Shaping a nanobody against a bacterial putative pre-16S rRNA nuclease

A surface that mixes exposed hydrocarbon with charge poses a double problem. A binder has to cover the nonpolar patches while giving the polar groups between them partners to replace the water they lose. The site on this target, a putative pre-16S rRNA nuclease from bacteria, was such a surface, with leucines and isoleucines set among acids and arginines across helices, strands and loops. All structures were modelled, and computation, not experiment, decided whether a mutation helped binding, hurt it or left it alone.

Target sequence: MKVLSIDFGTKRVGLAISDPDQIFAFPYKVMERTTRDAMFSELLEIIENEKVGDIVIGLPLSLDGEDTLTTRQVRNFAASLERRVDLPIHLVDERLSSIAAEDELKEAGLWDRKRKKNLDSQAAKIILETWLARA

Starting nanobody: EVQLVESGGGVVQPGGSLRLSCAASGFTLSSYLLYWYRQAAGIERELIATIAGHDRGLYVKSVKGRFTISRDNSENTMYLQMNSLRAEDTGLYYCATLPWLVIRLGLTFHWGQGTLVTVSS

Folding the sequences together gives this model.
């Protein structure tokens, strides 16, 4: 089954997905935030249609690992998703993922400041890669 | 008892190199999130490097291309190779670890005491 990674944000939600054998990670989609119910409905649809078996969520830790407001928002999102799906949910430190995503896009010749959507799904890909390598 | 012990700090000229080591005891590094931080005088501690998937180093812009994070699981030790050192790299360098991240709170960083790096002009 596939692994879905989520880079949760207040305005946008970046998604990446693995192949069924959980070897490679691909940018998948950037969801724009709508209502809470609409966001979860779209996520549940993706999980079902793509045959997702595990979920990974990026956690924005503070410098010393203490929860900030943003950290708590992500933990609340993860807890809400856990109540809606019967799947394992894992957390990964995301603090350097956006820097690495930007560098990858620049190296591939795909960097464009106007393409903010590419950055969010690329960061989700790096989050997923970090999880897959630790398993 | 969980301990992290940094070593390898010292005085070096600009353009020089140092290799920092962080030896772990009381736990297995391979099961933890691994970090290097630094702190210059009068400035907040900053995260500078971590290990991501496939032992890939991730870095802040100020050190990318000059510093390399790595680990040796057989020695239960992580490293920071620092090349092309600059005066602004002067500071106290810490290794840090976090155990498994979970939805519930309960995270505790393990920190070393730090090792001093001085880049003298």
């Amino acid at each position: 089954m596939k692994v879905l990674s989520i880079d949760f944000g207040t305005k946008r939600v970046g998604l990446a997905i693995s192949d069924p054998d959980q070897i490679f990670a691909f940018p998948y989609k950037v969801m724009e935030r709508t209502t809470r119910d609409a966001m979860f409905s779209e996520l549940l649809e993706i999980i079902e249609n793509e045959k997702v078996g595990d979920i990974v969520i990026g956690l924005p830790l503070s410098l010393d690992g203490e929860d900030t407001l943003t950290t708590r928002q992500v933990r609340n999102f993860a807890a809400s998703l856990e109540r809606r799906v019967d799947l394992p949910i894992h957390l990964v430190d995301e603090r350097l993922s956006s820097i690495a995503a930007e560098d990858e896009l620049k190296e591939a010749g795909l960097w464009d400041r106007k393409r903010k959507k590419n950055l969010d799904s690329q960061a989700a890909k790096i989050i997923l890669e970090t999880w897959l390598a630790r398993a | 008892e969980v301990q992290l012990v940094e070593s390898g700090g010292g005085v070096v000229q600009p353009g020089g190199s140092l290799r920092l080591s962080c030896a772990a005891s009381g736990f297995t590094l391979s099961s933890y999130l691994l970090y290097w931080y630094r702190q210059a005088a009068g400035i907040e501690r900053e995260l500078i490097a971590t290990i991501a998937g496939h032992d890939r180093g991730l870095y802040v812009k100020s050190v990318k291309g000059r510093f390399t994070i790595s680990r040796d699981n057989s020695e239960n030790t992580m490293y920071l190779q620092m090349n092309s050192l600059r005066a602004e790299d002067t500071g106290l360098y810490y290794c840090a670890t976090l155990p498994w991240l979970v939805i519930r709170l309960g995270l505790t960083f393990h920190w070393g005491q730090g090792t001093l790096v001085t880049v003298s002009s």

Residues are numbered sequentially along each chain, not by an antibody scheme. In the starting model, the nanobody's CDR3 lay against the target strand around L91 and the helix carrying R75. CDR1, CDR2 and the framework covered target D93, R95 and L96, and basic side chains reached the target's acidic run from E102 to E104. This design was the first reference. Each variant was built on the reference and replaced it only by outranking it.

The first variant, L33I/Y35R, came out far behind in the prediction. Both mutations were in CDR1, where L33 had rested on target R134, and Y35 had lain against target D93 and R95 while hydrogen-bonding to D93. Arginine can pair with aspartate, but here it would also have brought positive charge near target R95. No reliable complex emerged to test that idea or to separate the two mutations.

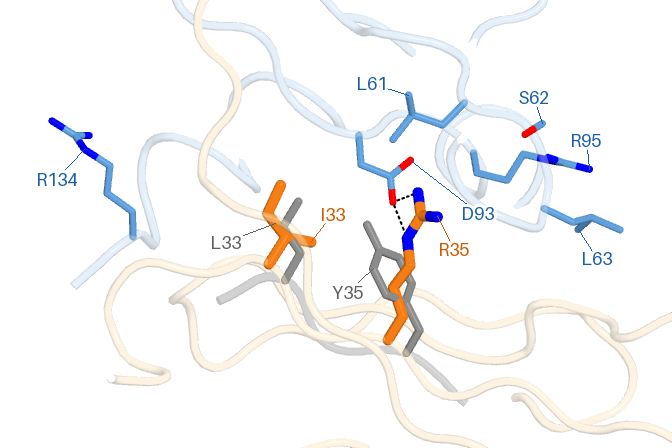
Binder mutations L33I and Y35R near target D93, R95 and R134, with old side chains in gray, new ones in orange and target residues in blue. The close-ups each come from a single predicted structure, whose polar contacts are dashed; a bond that most other predictions lack is treated as absent in the text.

V102T, in CDR3, finished about level with the reference in the prediction and was not kept. The valine's backbone had hydrogen-bonded to target R75, whereas the threonine only grazed target R75 and L91. Next door, binder I103 traded contact with target L91 for E82, and binder Y37 lost its hydrogen bond to the backbone of target L63. Threonine has nearly the shape of valine, which may explain why it was tolerated.

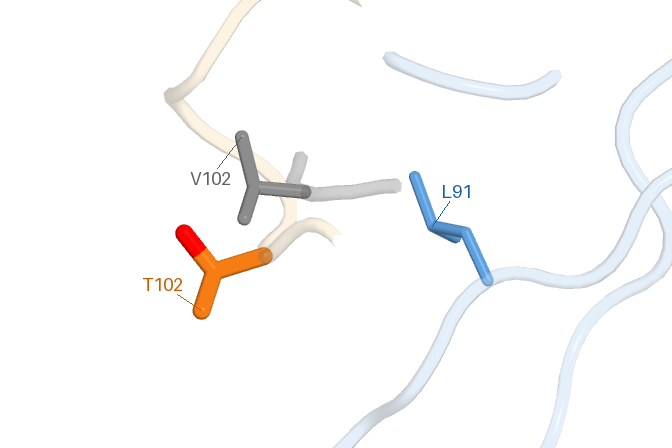
Binder mutation V102T beside target L91.

With Y35G, the nanobody fell far behind in the prediction. Glycine removed both the ring that had covered target D93 and R95 and the hydroxyl suited to bonding with D93, and the binder could no longer be placed with confidence. Because this mutation stood alone, it pointed to the tyrosine side chain as a support of the modelled interface.

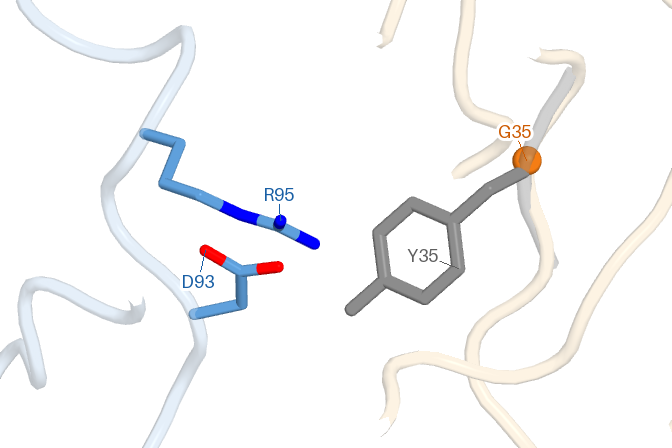
Binder mutation Y35G laid onto the reference pose, with target D93 and R95.

The prediction put Y35M/H54E far behind as well. Methionine offered bulk but lacked the flat ring and hydrogen-bond donor that tyrosine had presented to target D93. H54, in CDR2, had only brushed target A133. Losing the tyrosine seemed the likelier cause, although the binding mode was uncertain and the glutamate could have contributed.

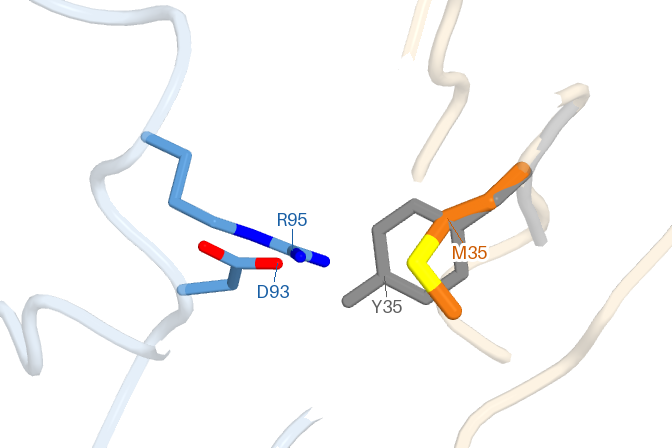
Binder mutation Y35M superimposed on the reference pose, near target D93 and R95.

A52Y/I103V/L105G trailed by a wide margin in the prediction. In CDR3, I103 had nestled among target A78, I89 and L91, a nonpolar patch between helix and strand. Binder A52 had made only glancing contact with target T130, as had binder L105 with target R75. Valine might have underfilled the patch, tyrosine crowded CDR2, or glycine loosened CDR3, but there was no dependable structure to decide among them.

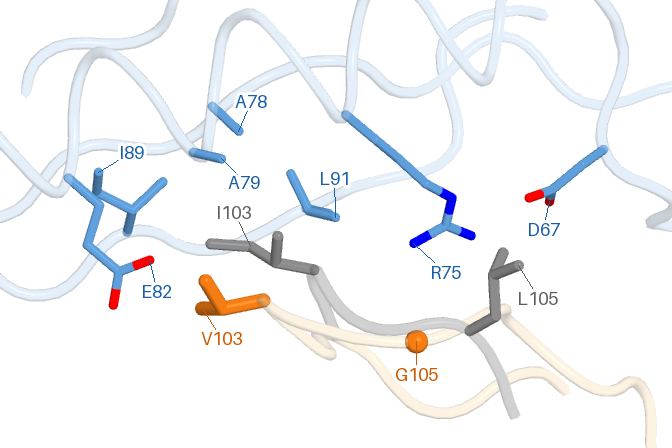
Binder mutations I103V and L105G with target R75, A78, I89 and L91.

Next, L58I/L98N/L105F came out far behind in the prediction. L58, in CDR2, had leaned on target L96, while the CDR3 residues L98 and L105 had skimmed target L61 and R75, respectively. The variant found no convincing fit. Position 58 had the firmest contact to lose, but any of the three mutations could have been responsible.

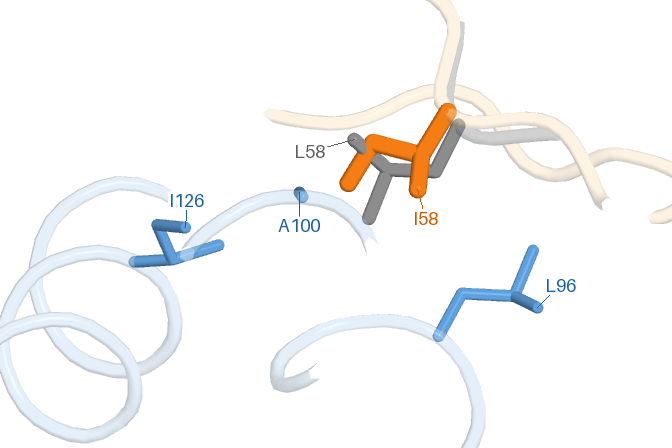
Binder mutation L58I among target L96, A100 and I126.

L58V on its own also landed far behind in the prediction, and its placement on the target was unreliable. Valine is hydrophobic like leucine, but it is shorter and branches next to the backbone, as isoleucine does. The contact with target L96 therefore appeared to depend on leucine's reach and shape as well as its nonpolar character.

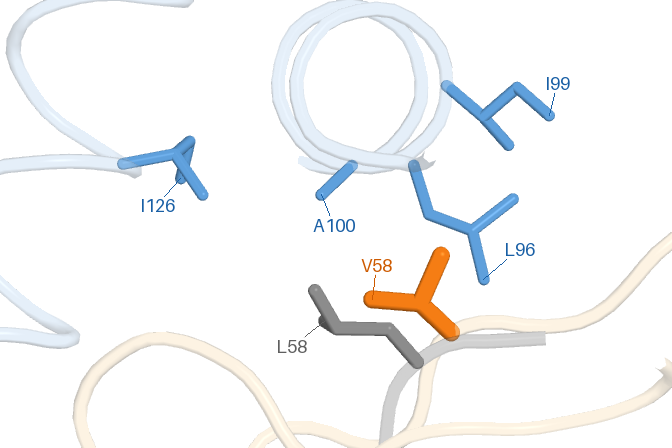
Binder mutation L58V with target L96, I99, A100 and I126.

G106Q came out ahead in the prediction. This CDR3 glycine had made no lasting contact, whereas glutamine lay against target E66 and D67 and hydrogen-bonded to E66 and to the backbone of D67. A neutral amide can donate hydrogen bonds to an acidic loop without being repelled, which plausibly accounted for the gain. The variant became the reference.

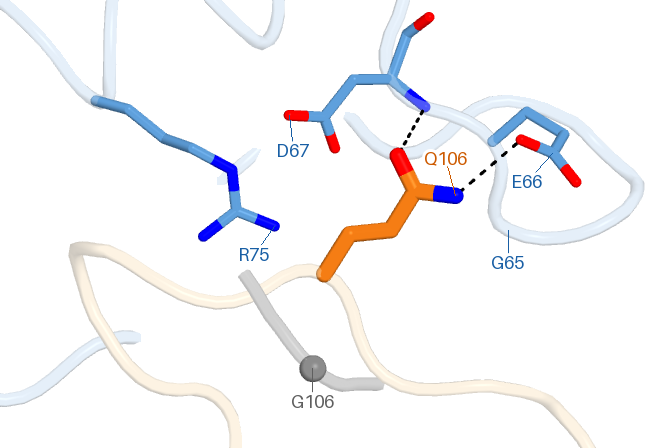
Binder mutation G106Q with target G65, E66, D67 and R75.

On that background, L105D dropped far behind in the prediction. The leucine had scarcely touched target R75, and the aspartate variant gave no trustworthy complex. So slight a contact did not explain so large a loss, but an acid near an arginine was evidently no guarantee of better predicted binding.

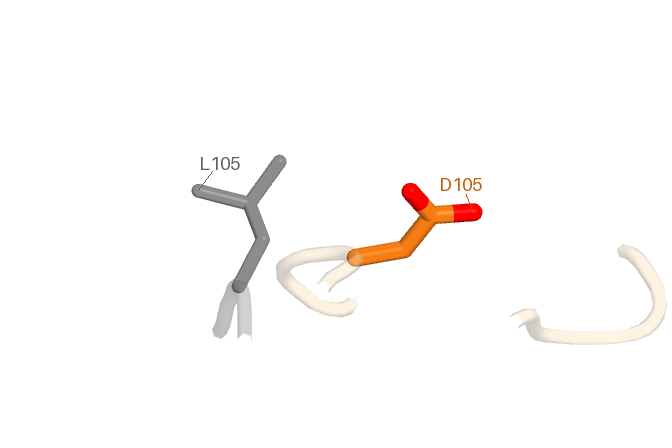
Binder mutation L105D, with no target residue close enough to be drawn.

A52L/I103V ended far behind the reference in the prediction. In the reference, binder A52 sat against target T130, and binder I103 against target A78, A79, I89 and L91. Once again a larger residue at 52 accompanied a smaller one at 103, and no clear binding mode resulted. Crowding and lost packing both remained possible explanations.

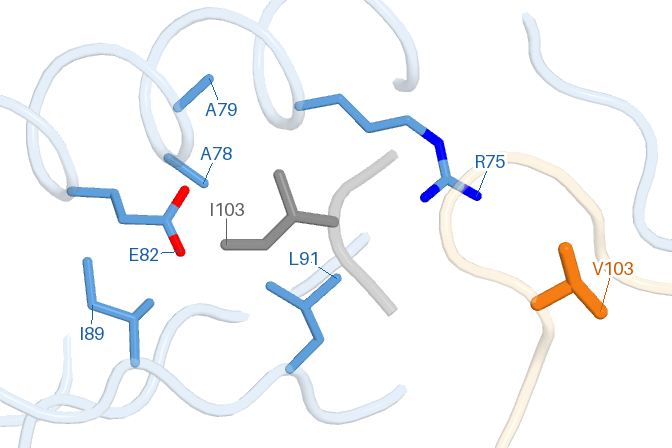
Binder mutation I103V laid onto the reference pose, among target A78, A79, I89 and L91.

D55G/V102T/L105D came out far ahead in the prediction and became the reference. In CDR2, D55 had lacked a steady partner, and G55 lightly touched target A133. Its neighbour H54 gained a backbone-to-backbone hydrogen bond with A133, while binder W100 gained packing on target V92 and T130. Position 102 gave up its backbone hydrogen bond to target R75, and the backbone of D105 now made one. Binder Y37 and L101 lost packing on target L63 and L59, respectively, and binder K61 no longer lay near the like charge of target K106.

Alone on earlier references, V102T had been neutral and L105D strongly unfavorable, so context mattered. Glycine may have let CDR2 settle closer while the other two mutations rearranged CDR3. D55G was never tried alone, however, and the credit belonged to the combination.

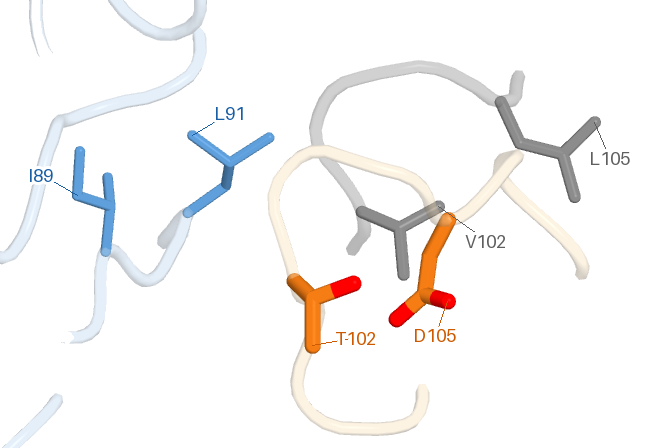
Binder mutations V102T and L105D with target I89 and L91.

R56A/L58D fell far behind this reference in the prediction. Alanine removed the salt bridge from binder R56 to target E104. Aspartate at 58 still touched target L96 but lost the leucine's contact with target I126. CDR2 had thus surrendered a charge pair and put a carboxylate against hydrocarbon, either of which could have been costly.

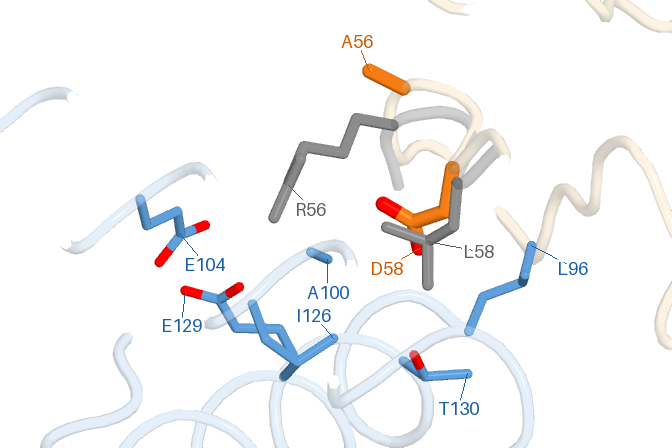
Binder mutations R56A and L58D with target L96, E104 and I126.

For Y35F/A52L/F109L, the prediction was again far behind, with no credible docked arrangement. Phenylalanine kept the ring at 35 but lacked the hydroxyl for bonding to target D93. Leucine added bulk at 52, near target T130 and A133, and replaced the CDR3 ring at 109 that had lain on target G65. This variant could not isolate the value of the hydroxyl.

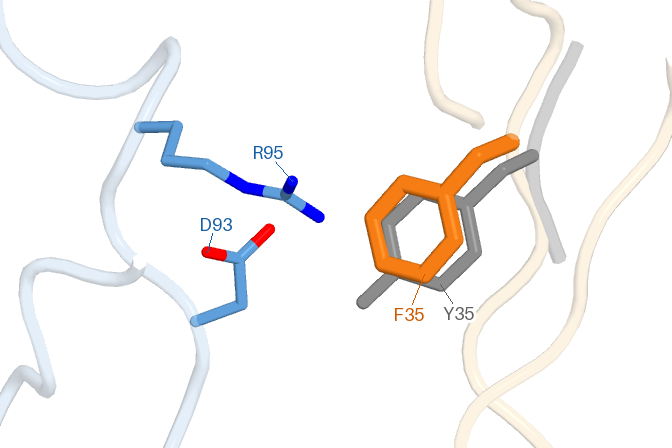
Binder mutation Y35F beside target D93 and R95.

T50S/A52F/I103V ranked far behind in the prediction. Serine, lacking threonine's methyl group, kept only a faint contact with target L96. F52 pressed on target T130. V103 retained the backbone hydrogen bond to target R75 and touched target A78, A79, E82 and I89, but no longer reached L91. Thinner packing on the two target leucines may have outweighed the new contacts, though the bulk at 52 was also a suspect.

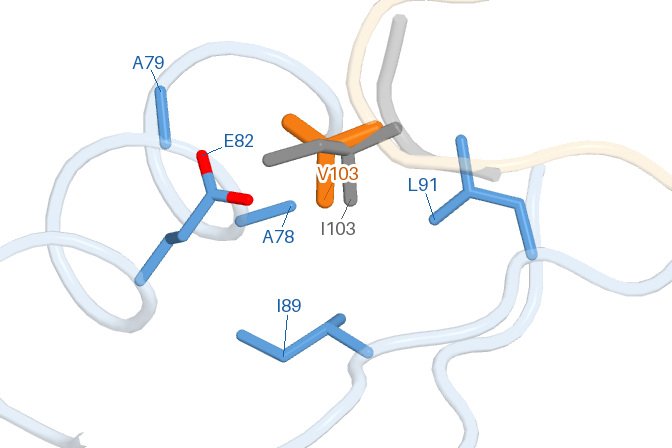
Binder mutation I103V with target A78, A79, E82, I89 and L91.

Tried singly, F109L came out far behind in the prediction. Phenylalanine had covered target G65, whereas leucine made no steady contact, and the salt bridge from binder K61 to target E102 also disappeared. A glycine leaves its backbone exposed, and a flat ring probably suited that surface better than a shorter, branched chain.

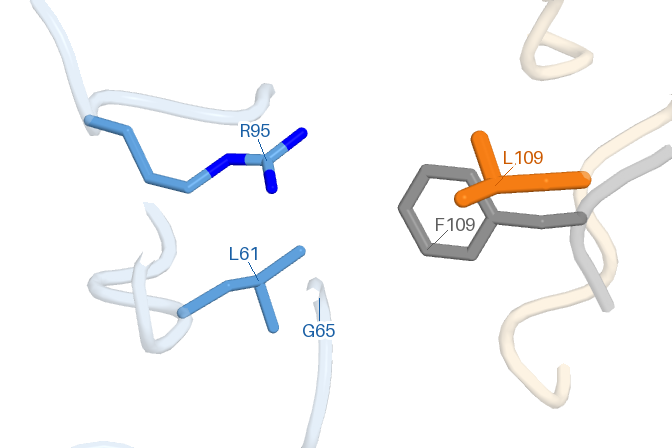
Binder mutation F109L with target L61, G65 and R95.

The prediction placed G55Q/R56L/L101V far behind. Q55 found no stable partner, and L56 rested on target E129 and T130 in place of the arginine's salt bridge to E104. V101 preserved the backbone pairing with target L91. Elsewhere, the hydrogen bonds from binder H54 to target A133 and from binder D105 to target R75 were lost, as was binder W100's packing on target V92. The pattern suggested a disturbed CDR2, without clearing L101V.

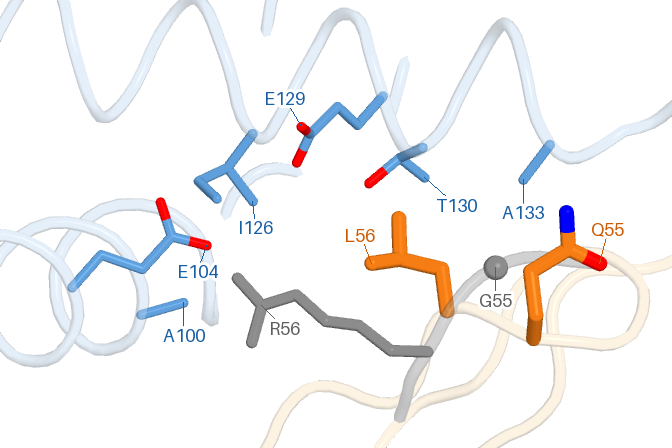
Binder mutations G55Q and R56L with target E104, E129, T130 and A133.

W100F/I103P finished far behind in the prediction and yielded no well-defined complex. The binder's tryptophan had spanned target V92, T130, W131 and R134, a spread that a smaller ring would struggle to cover. Proline restricts the backbone and has no amide hydrogen, so it could have upset both the packing of I103 and its backbone bond to target R75.

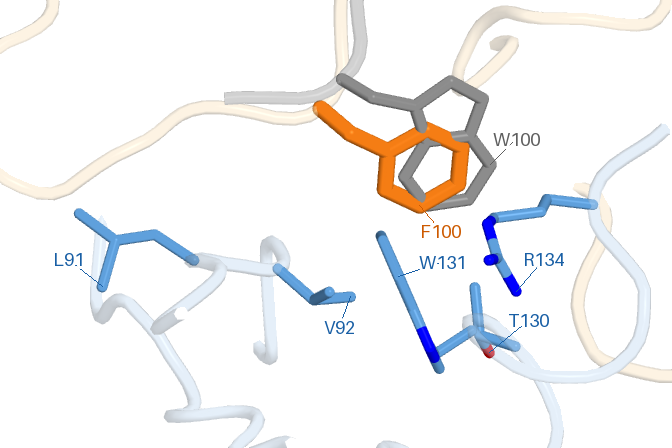
Binder mutation W100F among target V92, T130, W131 and R134.

L33N/L107A moved ahead in the prediction and was kept. Position 33 stayed peripheral, with asparagine just brushing target T130. In CDR3, alanine held the leucine's contact with target L61 and added G65. Binder Y37 and F109 gained packing on target L63 and D64, respectively, while binder W100 lost target V92. A smaller residue at 107 may have let the nanobody approach this target loop more closely, but neither mutation was tested alone.

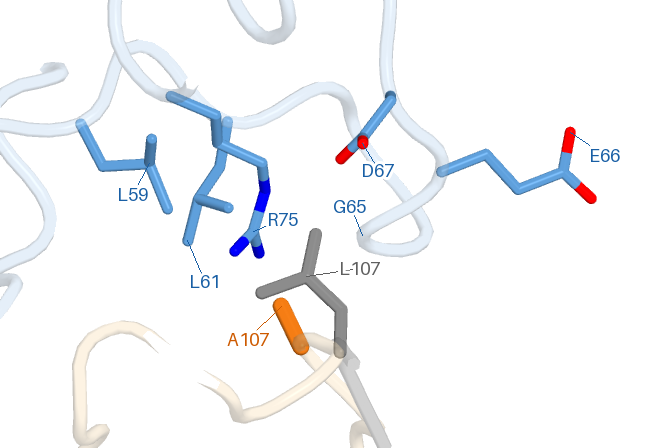
Binder mutation L107A with target L59, L61, G65, E66 and D67.

This last variant was the best of the series and came out far ahead of the start in the prediction, with a confidently modelled interface. It carried L33N/D55G/V102T/L105D/G106Q/L107A.

Final nanobody: EVQLVESGGGVVQPGGSLRLSCAASGFTLSSYNLYWYRQAAGIERELIATIAGHGRGLYVKSVKGRFTISRDNSENTMYLQMNSLRAEDTGLYYCATLPWLTIRDQATFHWGQGTLVTVSS

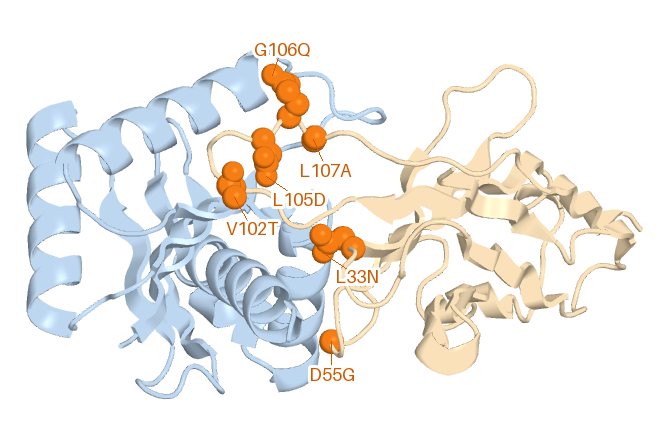
The whole final complex, with the target in pale blue, the binder in pale orange and side chains that differ from the start as orange spheres.

At the centre of the site, the predictions favored a binder with tyrosine at 35 against target D93, leucine at 58 on target L96 and I126, and phenylalanine at 109 over target D64 and G65. Single mutations supported each of these choices. Contacts and combined mutations suggested, less directly, keeping tryptophan at 100 against target T130, W131 and R134, isoleucine at 103 between target A78 and I89, and threonine at 50 on target L96. Framework residues Y37 and L47 completed the cover around target R95.

Around that core, the favored design met acids with bases, pairing binder R56, K61, K64 and R104 with target E104, E102, D103 and E82, respectively. The backbones of binder H54, L101 and D105 bonded to target A133, L91 and R75. Glutamine at 106 helped when introduced, although its contacts were not evident in the final model. G55, T102 and D105 were favored as a set, and N33 and A107 as a pair. The predictions argued against trimming or reshaping the central side chains and against adding D105 alone, and they disfavored every combination that enlarged A52 or removed the charge of R56.